# Substitutions in a helical minibinder against a bacterial VOC family protein

A tryptophan on a β-strand is the landmark of this site on the target, a bacterial VOC family protein. Around it lie further strands and loops bearing nonpolar and acidic side chains. The binder is a helical protein of 86 residues.

Target sequence: MSEQDSGTPTPPPPGAIVWHDLTVPDADGVADFYRAVCGWSSEPVAMDGYNDHAMTRADGEVIGGVCHARGVNADLPPTWLVYVQVADLRASLDEVRARGGEVLREPHSLGSYGEMAVIRDPAGAALALMGPPRDDG

Starting binder sequence: NKEEDEELYKKQMATANDLLAKVAKKAKKKAEEGDDEDAEAAERLKSALGMMYKMVMKEAKESEDYEEVFAEFDDFTAIMLEYLSQ

Modelled complex:
């Protein structure tokens, strides 16, 4: 109610696409492919004995990630996932299940960025959903 | 001033990447210990922090005000430091 914690960011509006990720078995080779094909640059993201890649345009804009299909990401489909902001992640996941979709990755925290989950629609296309942070005090 | 802010941003990103590498190493150790529940939780955290690192990079490139970006670094760094302290 006071302004003492006014540093809390405003979440993106529901429906916005807020991120893009690609998860593949050989992210080093695929990042090189997109550097050559799209003229992108990349920065390493330190992982467990390997690097994932943050991909940027020539003008500096970060477009998303190219990540290795390892560990908990090993079963993600090798396709560009868009991340769509939703107002209530768990309500959205209930709708996914009720309407013939599948939850591929249950919610997990991204700190002040909120929570994310990965789904598959009834046609088999994968999508990521981003919800606001849980307010669990 | 803008050149100074960019240099500070680069230093903070390098610091965050070093912390992420330490988090990744700790998560690898937990995965190697063979406790499936702890190993899976550690891998999920590692993946989340890697994604958060990339999202901070995106925010920094889009922002006109580095003060907000530096606040995001503080929050992100605090999460990593808390994990490493456990």
């Amino acid at each position: 109610m006071s302004e003492q914690d006014s540093g809390t960011p405003t979440p993106p509006p529901p429906g916005a696409i807020v991120w893009h990720d690609l998860t593949v078995p050989d992210a080093d080779g695929v990042a090189d492919f997109y550097r050559a094909v799209c003229g992108w640059s990349s920065e390493p993201v330190a992982m467990d004995g390997y690097n994932d890649h943050a991909m940027t345009r020539a003008d500096g804009e970060v477009i998303g990630g190219v990540c290795h299909a390892r560990g908990v990401n090993a079963d993600l489909p090798p396709t560009w996932l868009v991340y769509v902001q939703v107002a209530d992640l768990r309500a959205s996941l209930d709708e996914v299940r009720a309407r013939g979709g599948e939850v591929l990755r249950e919610p997990h925290s991204l700190g002040s960025y909120g929570e994310m989950a990965v789904i598959r629609d009834p046609a088999g296309a994968a999508l990521a959903l981003m919800g606001p942070p849980r307010d669990d005090g | 001033n803008k050149e100074e802010d960019e240099e500070l941003y680069k230093k903070q990103m390098a610091t965050a990447n070093d912390l992420l590498a330490k988090v990744a190493k700790k998560a690898k150790k937990k995965a190697e210990e063979g406790d499936d529940e702890d190993a899976e939780a550690a891998e999920r955290l590692k993946s989340a922090l890697g994604m958060m690192y990339k999202m901070v990079m995106k925010e920094a490139k889009e922002s006109e005000d580095y003060e907000e970006v530096f606040a995001e670094f503080d929050d992100f760094t605090a999460i990593m430091l808390e994990y490493l302290s456990q």

All structures and binding effects here are computed, and none is measured. Every substitution is in the binder, and each mutant is compared with the parent sequence, the best design up to that point.

## Glu72Lys

Glu72, on helix 3, only grazes target Ser112 and Tyr113. Lysine here is expected to enhance affinity, and it is carried forward. It packs against target Pro9 and Tyr113, probably because its longer aliphatic stem suits these rings. Contacts also shift elsewhere, notably along binder helix 1, so the effect may not be purely local.

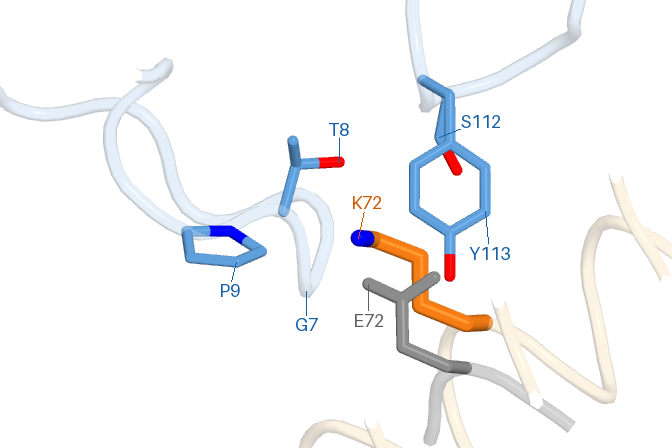
Glu72Lys near target Pro9, Ser112 and Tyr113, with the old side chain in gray, the new one in orange and target residues in blue. These views use one predicted model apiece and draw its polar contacts as dashes; the discussion ignores those that don't recur across predictions.

## Glu62Leu

On helix 2, Glu62 sits close to the like charge of target Glu61. Predicted affinity is essentially unchanged with leucine, so the parent sequence stays. Leu62 packs on Glu61, and removing the apparent repulsion seems to matter little, perhaps because water already screens it.

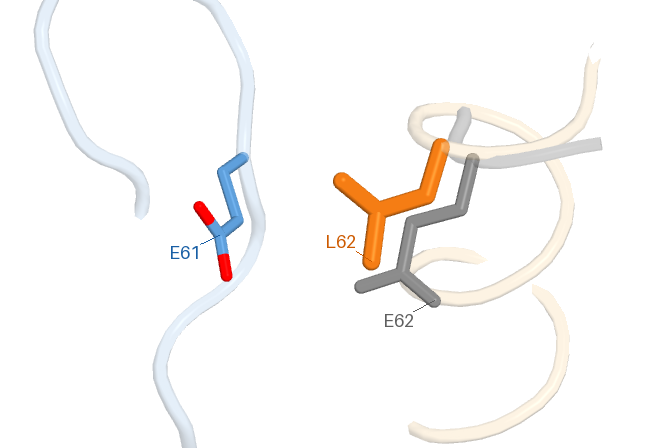
Glu62Leu beside target Glu61.

## Glu43Arg + Glu68Met

Glu43 of helix 2 rests on target Gly71 and Val72, while Glu68 of helix 3 has no persistent partner. The mutant is predicted to bind more weakly and is set aside. Met68 reaches target Pro9, but Arg43 keeps only a marginal hold on its loop. That lost packing may be responsible, although the substitutions are not separated.

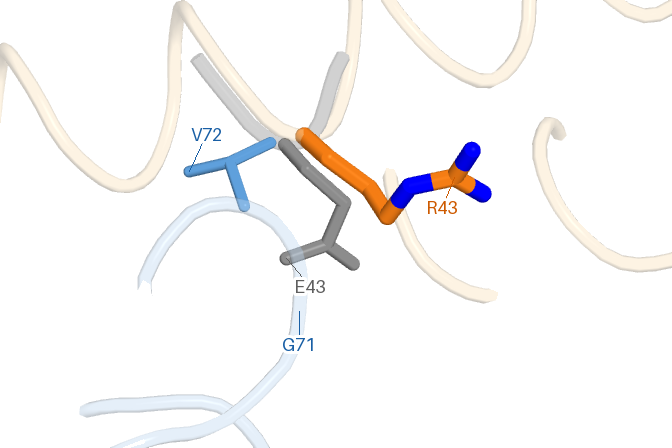
Glu43Arg beside target Gly71 and Val72.

## Lys28Glu + Glu59Lys

Lys28 of helix 1 brushes target Asp48, and Glu59 of helix 2 hydrogen-bonds to target Tyr113. Reversing both charges is expected to reduce affinity sharply, and the pair is dropped. No reliable binding geometry emerges. Plausibly, Glu28 repels Asp48, or Lys59 cannot accept the tyrosine's hydrogen bond.

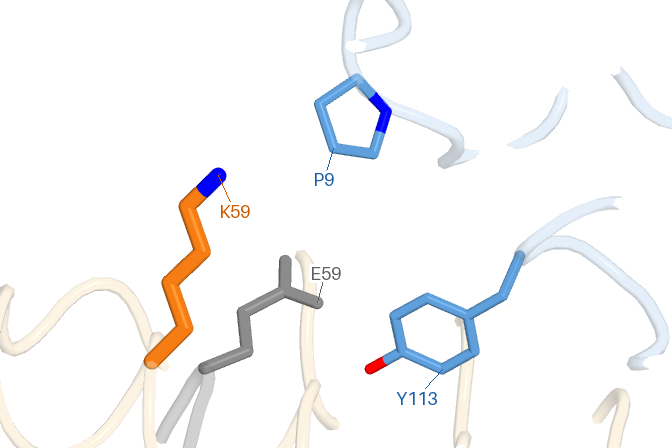
Glu59Lys near target Pro9 and Tyr113, with the mutant overlaid on the parent's pose.

## Lys28Glu

Here Lys28, with its light contact to target Asp48, is replaced alone. The mutant is predicted to bind about as tightly as the parent sequence, which is retained. Glu28 is tolerated despite the neighboring negative charge, implicating Glu59Lys, alone or in combination, in the preceding loss.

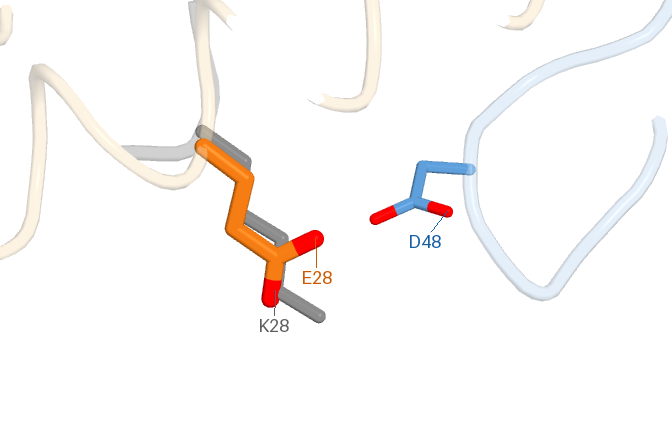
Lys28Glu beside target Asp48.

## Lys28Asn + Glu43Asp

The same lightly engaged Lys28 is changed along with Glu43, which lies against target Gly71 and Val72. Together the substitutions are expected to enhance affinity, and both enter the parent sequence. Asn28 hydrogen-bonds to target Asp48, Asp43 packs on Val72, and binder Lys54 gains a salt bridge to target Asp21. An amide is a good donor for a carboxylate, but neither substitution can be credited alone.

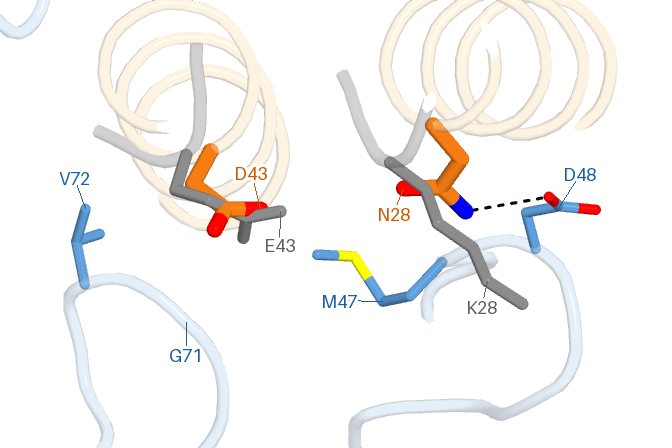
Lys28Asn and Glu43Asp with target Met47, Asp48, Gly71 and Val72.

## Leu20Ala + Met52Leu

Leu20 of helix 1 packs on target Ala46, and Met52 of helix 2 on target Leu110. This mutant is predicted to bind much more weakly and is discarded. Ala20 has no lasting target contact, Leu52 lies against target Tyr113 instead, and binder Lys54 loses its salt bridge. Reduced nonpolar coverage is a likely cause, though either position could be responsible.

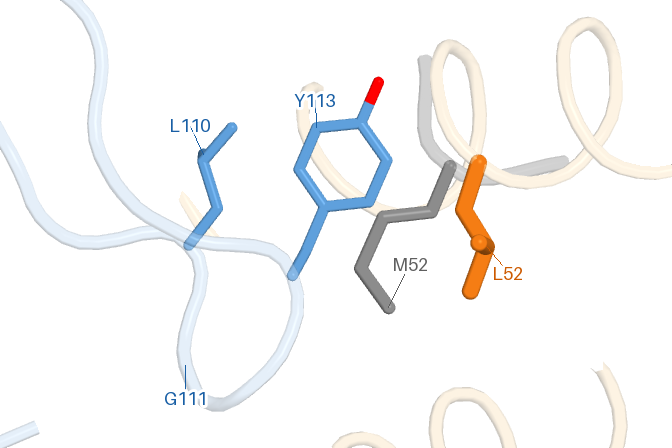
Met52Leu near target Leu110, Gly111 and Tyr113.

## Lys54Leu + Glu59Asp

Lys54, in the middle of helix 2, lies across target Trp19, Val45 and Ala54 and pairs with Asp21; Glu59 bonds to target Tyr113. No appreciable change in affinity is expected, and the parent sequence stands. Leu54 keeps the packing without the salt bridge, suggesting that the charge is dispensable. The shorter Asp59 preserves the hydrogen bond and also packs on the tyrosine.

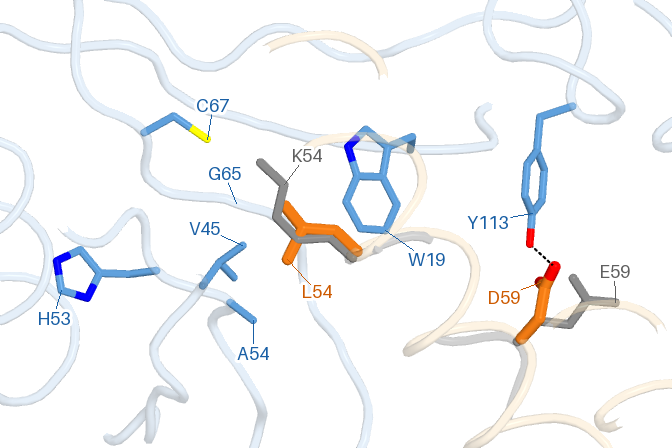
Lys54Leu and Glu59Asp with target Trp19, Val45, Ala54 and Tyr113.

## Tyr53Met + Lys54Arg

Tyr53 of helix 2 contacts target Val45, next to Lys54 with its packing around target Trp19 and its bridge to Asp21. Predicted binding stays about level, so neither substitution is adopted. Met53 and Arg54 reproduce the contacts of the residues they replace, which probably explains the similarity.

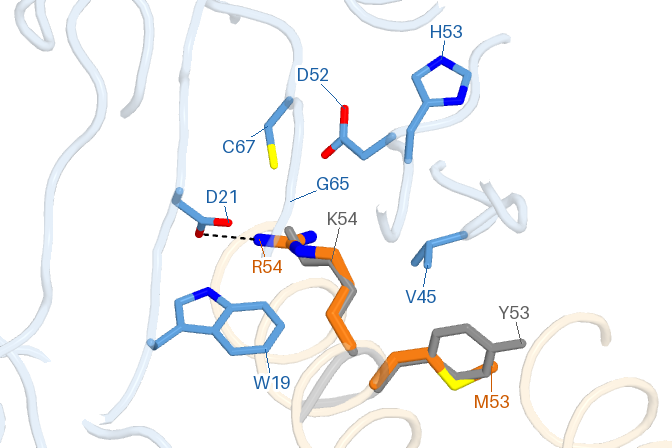
Tyr53Met and Lys54Arg with target Trp19, Asp21 and Val45.

## Glu59Pro + Glu68Trp

Glu59 supplies the hydrogen bond to target Tyr113, whereas Glu68 hardly reaches target Pro9. The pair is expected to reduce affinity greatly and is not kept. The complex has no dependable modelled arrangement. Proline removes the carboxylate and may distort helix 2, although the bulky tryptophan could also interfere.

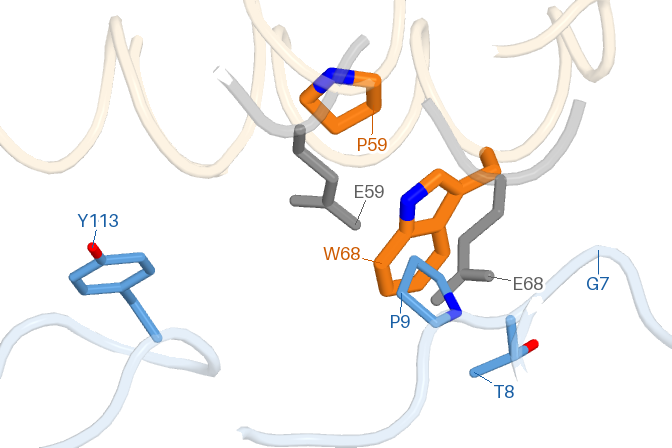
Glu59Pro and Glu68Trp near target Pro9 and Tyr113.

## Lys54Met

Lys54, still bridging to target Asp21 and touching Trp19, Val45 and Ala54, is now the only residue changed. With methionine, the binder is predicted to bind more tightly and becomes the parent sequence. Met54 gives up the salt bridge but extends the packing to target Asp52, His53 and Gly65. An unbranched, uncharged chain apparently fills this space better than branched leucine or charged lysine and arginine.

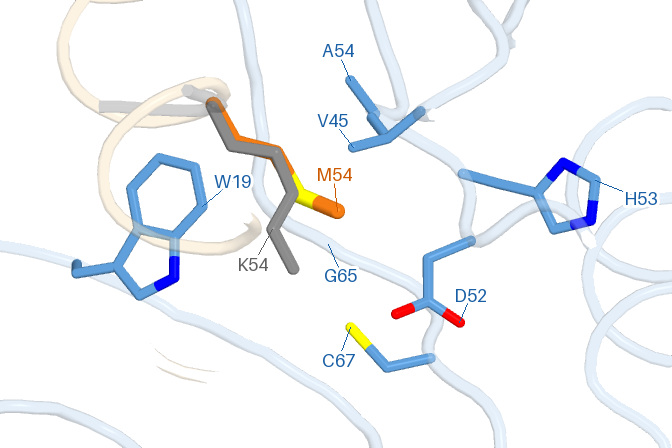
Lys54Met among target Trp19, Val45, Asp52, His53, Ala54 and Gly65.

## Gly50Ser + Met51Phe + Tyr53Met

On helix 2, Gly50 skims target Val45 and Tyr53 packs on it, while Met51 contacts target Trp19, Tyr83, Leu110 and Met116. The combination is expected to enhance affinity and is carried forward. Ser50 hydrogen-bonds to target Asp52, and Phe51 trades Met116 for Tyr113 and Met130 in a pocket whose aromatic lining should suit a ring. Met53 simply maintains the Val45 contact. Ser50 and Phe51 are thus the likelier contributors, though neither is tested alone.

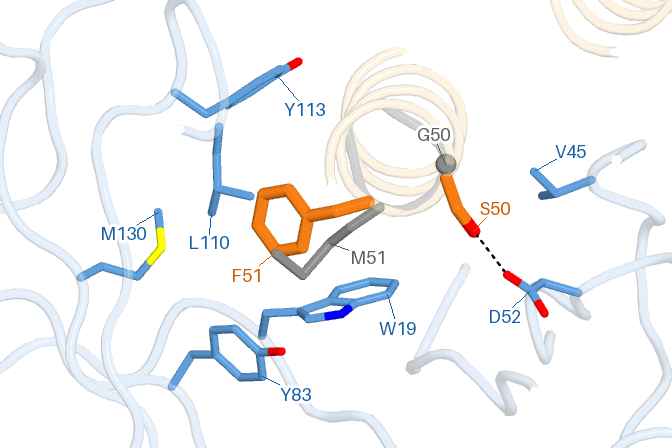
Gly50Ser and Met51Phe with target Trp19, Asp52, Tyr83, Leu110, Tyr113 and Met130.

## Asp43Thr + Met55Leu

Asp43 lies on target Gly71 and Val72, and Met55 of helix 2 touches target Trp19 and Tyr113. The mutant is predicted to bind more weakly, leaving the parent sequence in place. Both new residues keep the same partners, so their own contacts do not explain the result. Binder Phe51 loses touch with Tyr113, hinting at disturbed packing nearby.

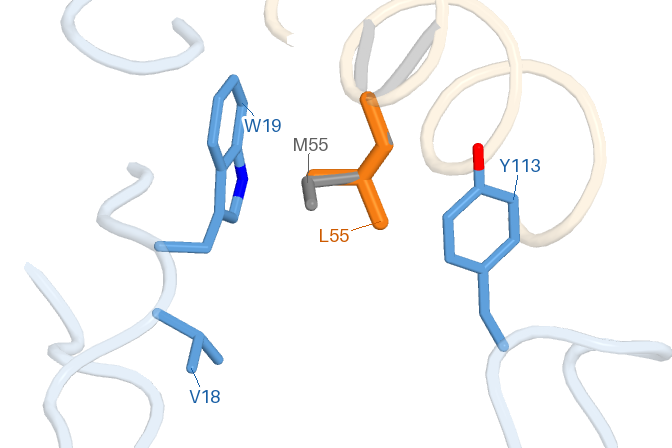
Met55Leu near target Val18, Trp19 and Tyr113.

## Ala48Thr + Met57Ile

Ala48 packs on target Leu110 and Met57 on target Val45, both from helix 2. Replacing them is expected to enhance affinity, and both substitutions are kept. Thr48 retains Leu110 while hydrogen-bonding to target His108 and the Ser109 backbone, as befits a side chain with both a methyl and a hydroxyl. Ile57 packs on target Glu43 and Ala54. Binder Ser47 also bonds to His108, and binder Lys61 forms a salt bridge with target Glu43, so the gain may be shared.

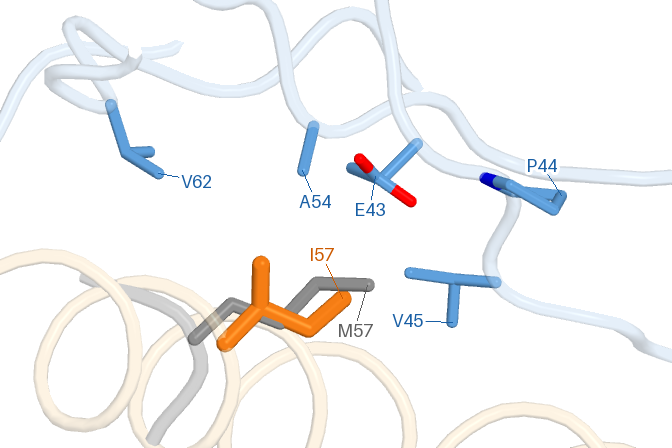
Met57Ile near target Glu43, Val45 and Ala54.

## Asp43Glu + Lys46Leu

Asp43 contacts target Gly71 and Val72, while Lys46 of helix 2 scarcely meets target Met47. Affinity is predicted to be much the same, and the parent sequence is retained. Binder Glu43 still packs on Gly71, and Leu46 remains marginal, apparently too peripheral for its hydrophobicity to help. This result also suggests that Asn28 mattered more than Asp43 in their earlier pairing.

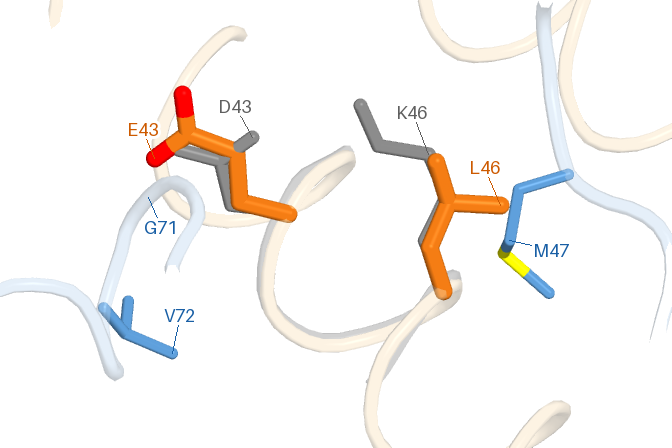
Asp43Glu and Lys46Leu with target Met47, Gly71 and Val72.

## Leu20Trp + Ala21Leu + Lys58Pro

On helix 1, Leu20 covers target Val45, Ala46 and Met47, and Ala21 lightly touches target residues 46–48. Lys58 of helix 2 packs on target Trp19 and Val62. The mutant is predicted to bind far more weakly and is rejected. It yields no trustworthy pose: the larger side chains may crowd the target, the proline may disrupt helix 2, or both.

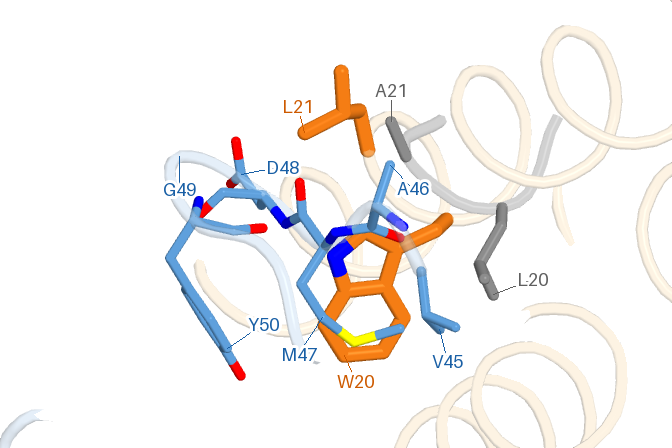
Leu20Trp and Ala21Leu near target Val45, Ala46, Met47 and Asp48, with the mutant overlaid on the parent's pose.

## The resulting design

The best design overall carries Lys28Asn + Glu43Asp + Ala48Thr + Gly50Ser + Met51Phe + Tyr53Met + Lys54Met + Met57Ile + Glu72Lys. It is predicted to bind far more tightly than the starting binder, with a confidently modelled interface, although Lys72 is no longer among the main contacts.

Final binder sequence: NKEEDEELYKKQMATANDLLAKVAKKANKKAEEGDDEDAEAADRLKSTLSFMMMMVIKEAKESEDYEEVFAKFDDFTAIMLEYLSQ

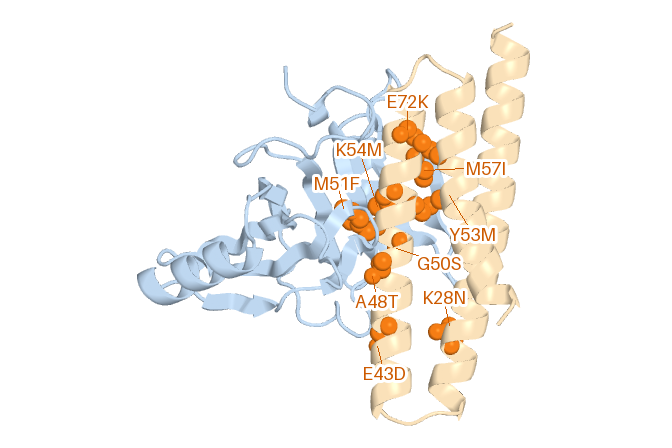
The final complex, with the target in pale blue, the binder in pale orange and side chains that differ from the start as orange spheres.

## What the target asks of a binder

The predictions favor a nonpolar core on helix 2 around target Trp19: an aromatic ring at binder position 51, flexible methionines at 54 and 55, and the aliphatic stem of Lys58. Binder Leu20, Met53 and Ile57 extend this cover along the target strand bearing Val45, and Met52 meets target Tyr113.

Around the core, the favored designs place short polar residues opposite specific target partners: Asn28 at Asp48, Ser47 and Thr48 at His108, and Ser50 at Asp52. They also keep a carboxylate at binder position 59 for target Tyr113, and Lys61 for target Glu43. An acidic residue suits binder position 43, while leucine at 46 or 62 offers no predicted gain.

The changes to avoid, all inferred from combined substitutions, are proline at binder position 58 or 59, lysine at 59, much smaller or larger residues at 20, arginine or threonine at 43, and leucine at 52 or 55.